# Tuning a minibinder against an HTH hxlR-type domain-containing protein

The target, an HTH hxlR-type domain-containing protein from Bacteroidota: MSNEELIRKSGEILSDPRNQKEEIQALQDTMYVMGGKWRLMIINSICNGNRRFRDIQRSIPGITTRMLSRELKDMEANKLIKRTVTPSTPVLVEYSETDYCLSFGAIILEMIRWGKQHREKIRMTD

The starting binder, 86 residues long: SKDEVLEVLRDLIKDGEEIDLLIRGYEVKAKRKGDKLTVSIKKAENPEKYKGSYAKMLKSAKSEKEAMRILAISHLLTYLVVEVVN

The site is mostly helical. Target Leu40, Ile43, Leu102, Gly105 and Ile108 form a largely nonpolar surface beside the polar Asn44 and Asn48, and binder helix 3 lies across it. Helix 2 reaches toward target Pro61, helix 1 covers target Leu109 and Ile112, and a loop meets target Glu97.

All structures here, and all effects on binding, come from computation rather than experiment. Each variant is built on, and compared with, the best design so far, called the reference.

## Helix 3 and its surroundings

The first variant combines L21P, K59Y and S74L. Binder Leu21 grazes target Asn48, Lys59 rests on target Pro61, and Ser74 hydrogen-bonds to target Asn48. The variant ranks far lower, and its binding mode is too uncertain to read contacts from. Proline may disrupt the strand, and leucine cannot supply serine's side-chain hydrogen bond, but these effects cannot be separated.

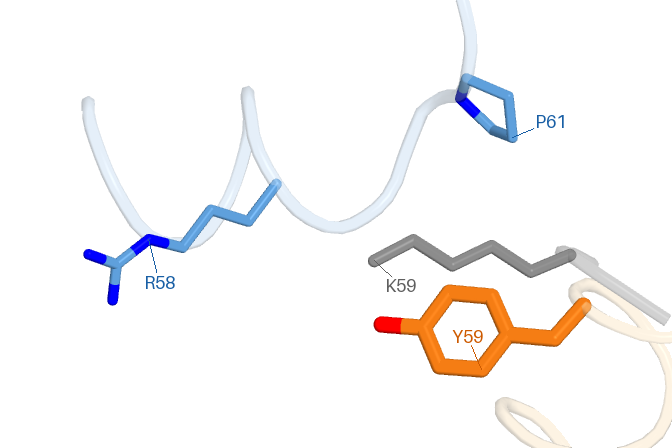
K59Y laid onto the earlier pose near target Arg58 and Pro61, with the old side chain gray, the new one orange and target residues blue. Here and below, any dashes link polar atoms that lie close in one sampled model; some don't hold up in repeat predictions, and the text doesn't count them.

Next come K65D, A72V and H75F. Binder Lys65 and Ala72 have no steady contacts, while His75 sits among target Leu40, Ile43, Asn44 and Ile108, hydrogen-bonding to Asn44 and the Leu40 backbone. Predicted affinity is much higher, and this becomes the reference.

Phe75 gives up histidine's side-chain hydrogen bonds but bonds to target Asn44 through its backbone, and extends the packing to target Leu102, Phe104 and Gly105. Val72 only brushes the target and Asp65 stays clear. A nonpolar ring on a nonpolar surface is the likeliest explanation, though H75F is not tested alone.

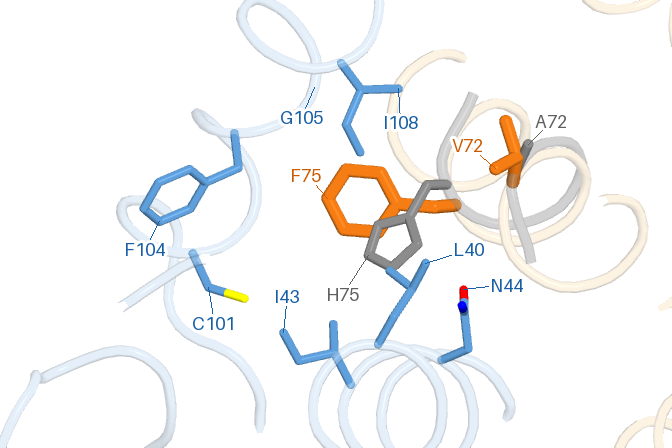
H75F and A72V, with target Leu40, Ile43, Asn44, Phe104 and Ile108.

A55K lengthens a helix 2 residue that lies against target Ser59. It is predicted to be neutral and is not kept. Lysine makes the same contact, suggesting that there is room here but no partner for the extra length or charge.

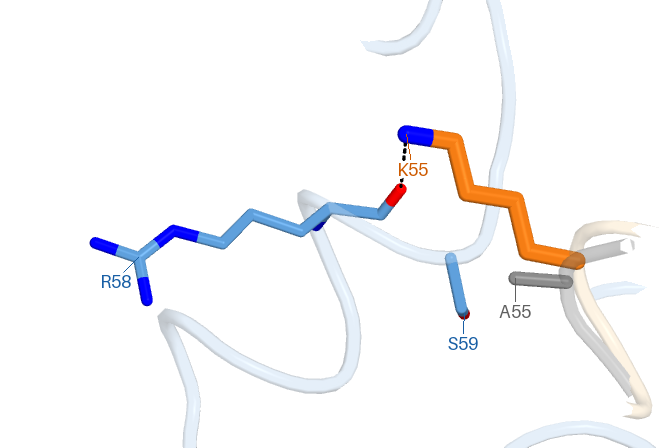
A55K beside target Arg58 and Ser59.

D20K and L22N alter the binder's first strand, where Asp20 has no steady contact and Leu22 skims target Cys47 and Asn48. The pair outperforms the reference in silico and is carried forward. Neither new residue adds a contact, and binder Tyr54 loses its packing with target Ser59, so the contacts do not explain the gain.

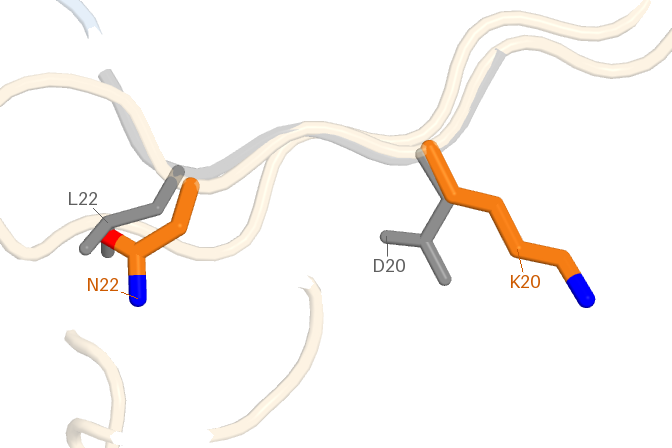
L22N and D20K, with no target residue near enough to be drawn.

## Around target Asn44 and Leu40

S74N replaces a serine that, in the current reference, hydrogen-bonds to both target Asn44 and Asn48. This single substitution is predicted to be strongly deleterious. Asn74 keeps the bond to Asn48 and still touches Asn44, but no longer bonds to it. The small hydroxyl probably fits between the two target amides in a way that a longer polar group cannot.

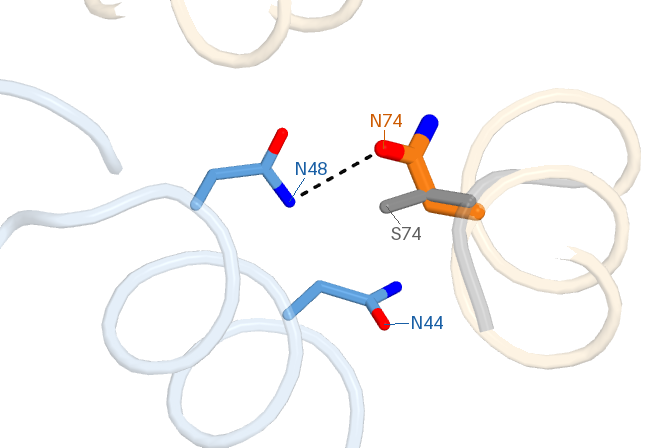
S74N with target Asn44 and Asn48.

K59N and L71K come together. Binder Lys59 touches target Pro61 and bonds to the backbone of target Arg58, while Leu71 covers target Leu40 and Met41. The variant ranks far lower. Asn59 loses the backbone bond, and binder Tyr54 loses its own to target Met41. Lys71 keeps leucine's neighbors, but holding a charge against those greasy side chains is probably costly.

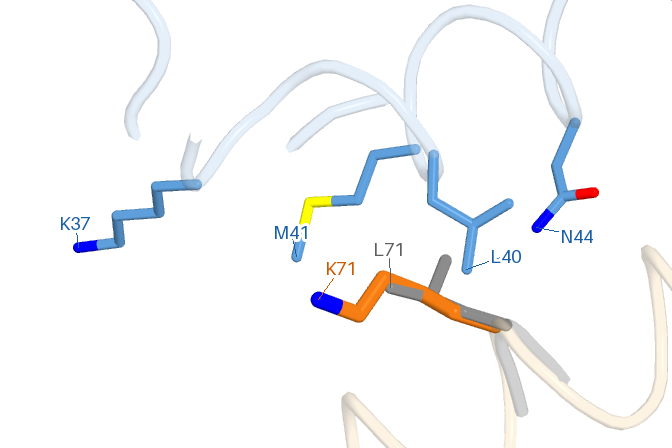
L71K among target Lys37, Leu40, Met41 and Asn44.

F75T and T78N change the central ring and a threonine that touches target Cys47 and Leu102. Predicted affinity is lower. Thr75 adds a hydrogen bond to target Asn44, yet keeps only Phe104 of the ring's packing partners, and Asn78 loses target Leu102. The extra polar bond apparently does not repay the lost nonpolar contact.

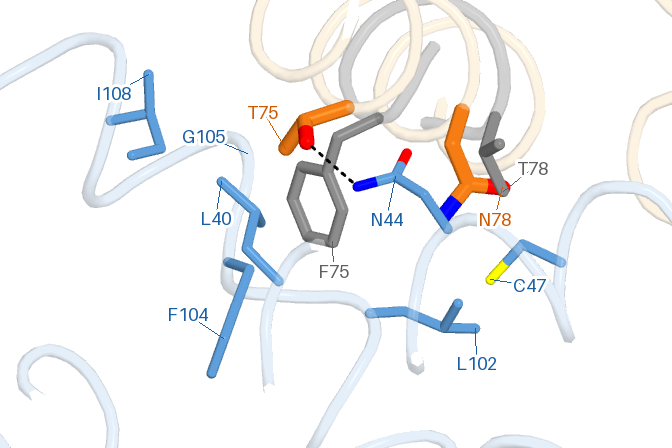
F75T and T78N, with target Asn44, Cys47, Leu102 and Phe104.

E4Q with F75W changes the same ring, along with a helix 1 glutamate that forms a salt bridge to target Arg113. This combination underperforms in silico. Gln4 still touches Arg113 but cannot pair charges with it. Trp75 bonds to the backbone of target Leu40 and retains most of the packing, while binder Leu58 loses target Met41 and Pro61. The larger ring may nudge helix 2 away, though the missing salt bridge could also matter.

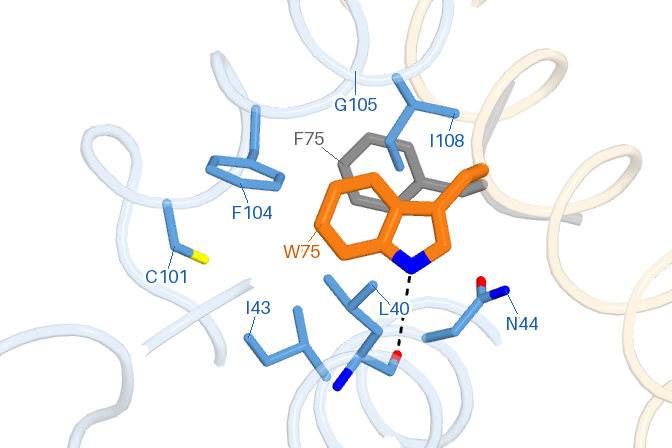
F75W against target Leu40, Ile43, Asn44, Phe104 and Ile108.

## The rim at target Asn48, Pro61 and Glu97

L21N and K59W replace the leucine near target Asn48 and the lysine that meets target Arg58 and Pro61. The result ranks far below the reference. Locally little looks amiss, since Asn21 gains a hydrogen bond to target Asn48 and Trp59 keeps lysine's contacts. However, binder Arg24 loses its backbone bond to target Cys47 and its packing against target Glu97, so the cost may be indirect.

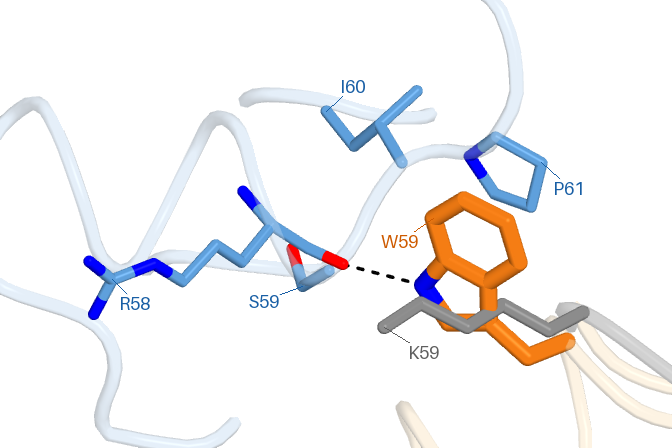
K59W alongside target Arg58, Ser59, Ile60 and Pro61.

S1M is paired with R24E. Binder Ser1 just reaches target Leu109, and Arg24 forms a salt bridge with target Glu97 in addition to its backbone bond. Predicted affinity is much lower. Met1 settles against Leu109 and the backbone bond survives, but Glu24 now places a negative charge beside Glu97. Turning attraction into repulsion is the likely problem.

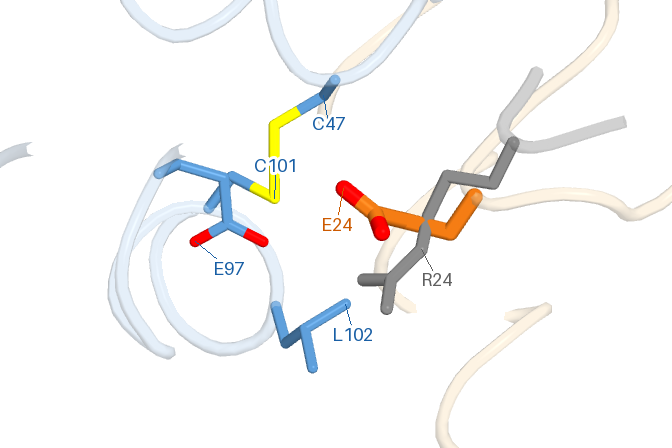
R24E near target Cys47, Glu97 and Leu102.

S74Q returns to the serine that bridges target Asn44 and Asn48. It underperforms by a wide margin in silico. Gln74 touches Asn44 but bonds to neither amide, and the neighboring Phe75 loses its contacts with target Asn44 and Leu102. Together with S74N, this suggests that polarity is not enough and that the side chain must also be short.

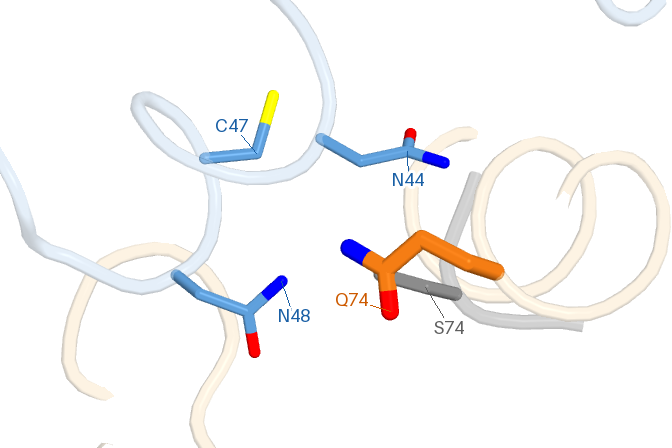
S74Q with target Asn44, Cys47 and Asn48.

## The aromatic contacts and the nearby loop

Y54D and F75Y alter two binder aromatics. Tyr54 lies over target Asn44, Ser45 and Asn48 and bonds to the Met41 backbone, while Phe75 occupies the nonpolar center. The variant ranks far lower, and no reliable placement on the target emerges. Aspartate removes a broad packing surface, and the hydroxyl of Tyr75 may be hard to bury. Either could be responsible.

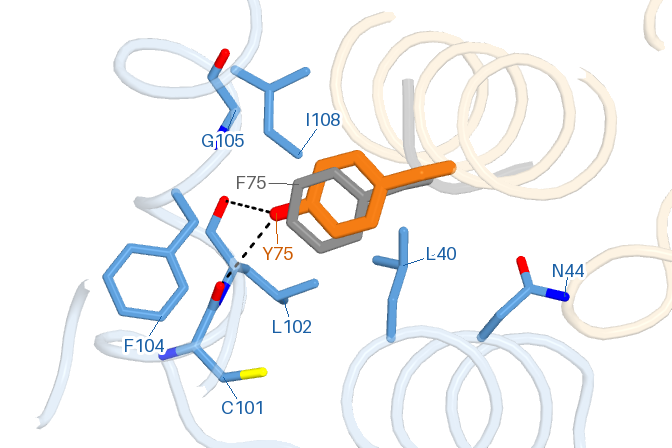
F75Y with target Leu40, Asn44, Leu102, Phe104 and Ile108.

N22D and R24E replace the asparagine that skims target Cys47 and Asn48 and the arginine paired with target Glu97. Together they are predicted to be highly deleterious. Asp22 has no steady contact, while Glu24 again sits near Glu97 and this time loses the backbone bond to Cys47. Two poor results sharing R24E strengthen the case for charge repulsion, although neither isolates it.

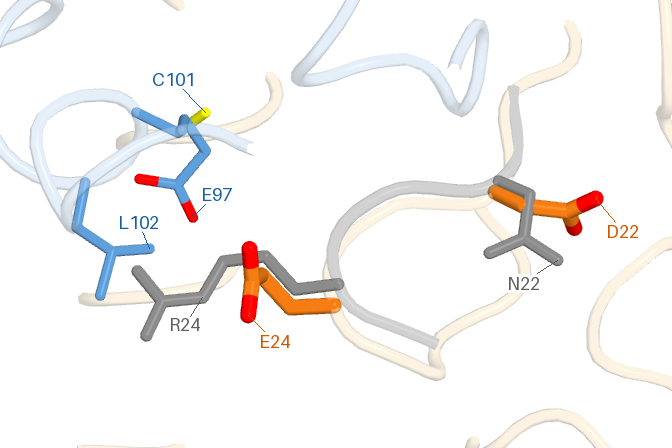
R24E and N22D, with the old binder laid onto the new pose near target Glu97, Cys101 and Leu102.

F75V and V82S shrink the central ring and a valine resting on target Leu102. Predicted affinity falls sharply. Ser82 still reaches Leu102, but Val75 touches only target Phe104 and Ile108. Being hydrophobic seems insufficient at position 75 if the side chain cannot span the patch.

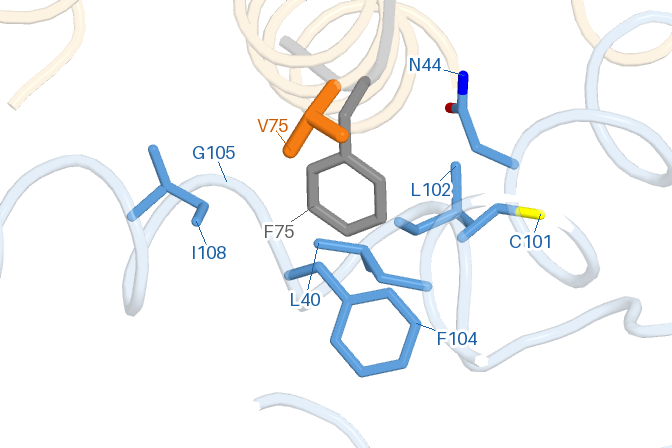
F75V amid target Leu40, Leu102, Phe104 and Ile108.

N22L with F75R restores the original leucine near target Cys47 and Asn48 and puts a charge in place of the central ring. This variant ranks much lower. Leu22 makes only glancing contacts. Arg75 gains a salt bridge to target Glu97 and a side-chain bond to target Asn44, but leaves target Leu40, Ile43, Leu102 and Gly105, and binder Ser74 loses its bond to Asn44. The new polar contacts probably cannot offset those losses.

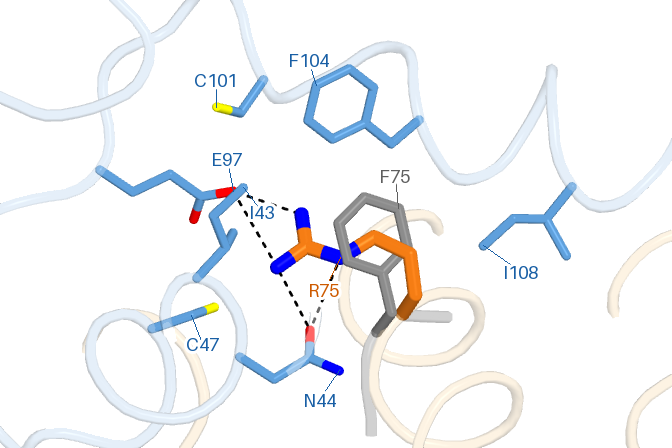
F75R with target Asn44, Glu97, Phe104 and Ile108.

## The patch around target Met41 and Pro61

L58E, K59W and L71M all lie on one flank. Binder Leu58 touches target Met41 and Pro61, Lys59 meets target Arg58 and Pro61, and Leu71 covers target Leu40 and Met41. The trio underperforms in silico. Met71 keeps leucine's packing partners, but Glu58 and Trp59 have no steady contacts and the binder shifts, breaking the salt bridge from its Asp11 to target Lys116. A carboxylate facing a nonpolar patch may contribute to that movement.

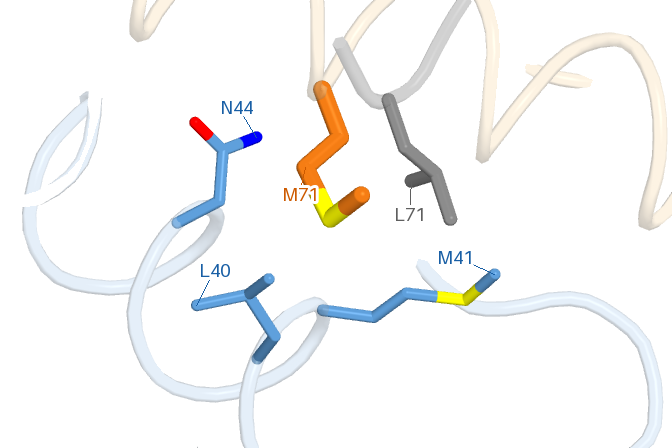
L71M against target Leu40, Met41 and Asn44.

A67L enlarges a helix 3 alanine that has no steady target contact. The substitution is predicted to be beneficial and joins the reference. Leu67 reaches target Met41, while binder Leu58 trades Met41 for target Ile60. Fuller nonpolar coverage of this flank is the likely reason, even though binder Val82 loses touch with target Leu102.

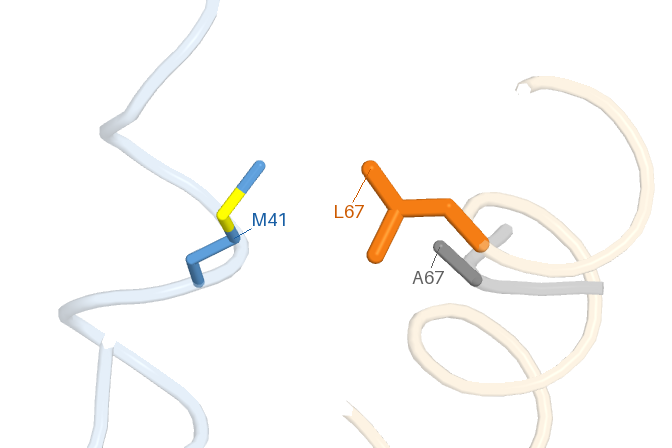
A67L beside target Met41.

## The whole interface

The best design overall carries D20K, L22N, K65D, A67L, A72V and H75F. It ranks far higher than the start, and its interface is modelled with confidence.

Its sequence: SKDEVLEVLRDLIKDGEEIKLNIRGYEVKAKRKGDKLTVSIKKAENPEKYKGSYAKMLKSAKSEDELMRILVISFLLTYLVVEVVN

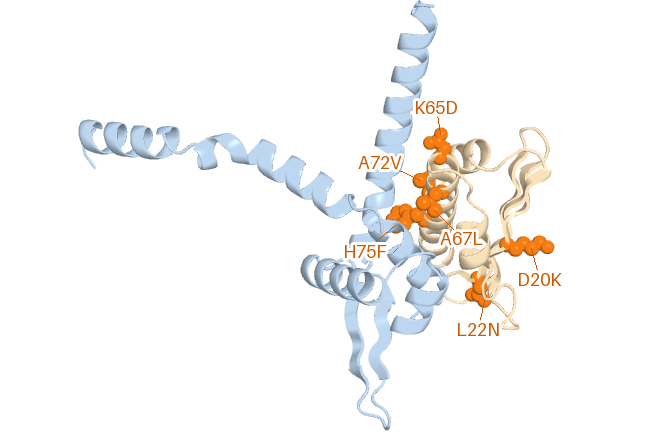
The final complex, with the target pale blue, the binder pale orange and the side chains that differ from the start as orange spheres.

The predictions favor a nonpolar core built on binder helix 3. Phenylalanine at position 75 spans the surface between target Leu40 and Ile108, and leucines at 67 and 71 cover target Met41. On the flanks, binder Leu58 meets target Ile60 and Pro61, Tyr54 lies over target Asn44 and Ser45, and Val8 and Leu76 cover target Leu109.

Around that core, they favor closely fitted polar contacts: a small serine at 74 between target Asn44 and Asn48, and an arginine at 24 facing target Glu97. The evidence is cleanest for Ser74 and Leu67, where single substitutions isolate the effect.

The predictions argue against longer side chains at 74, an acid at 24, charges at 58 or 71, and smaller, bulkier or more polar replacements for Phe75. Several variants gain a hydrogen bond or salt bridge and still rank lower, so judge any new polar contact together with the packing it displaces.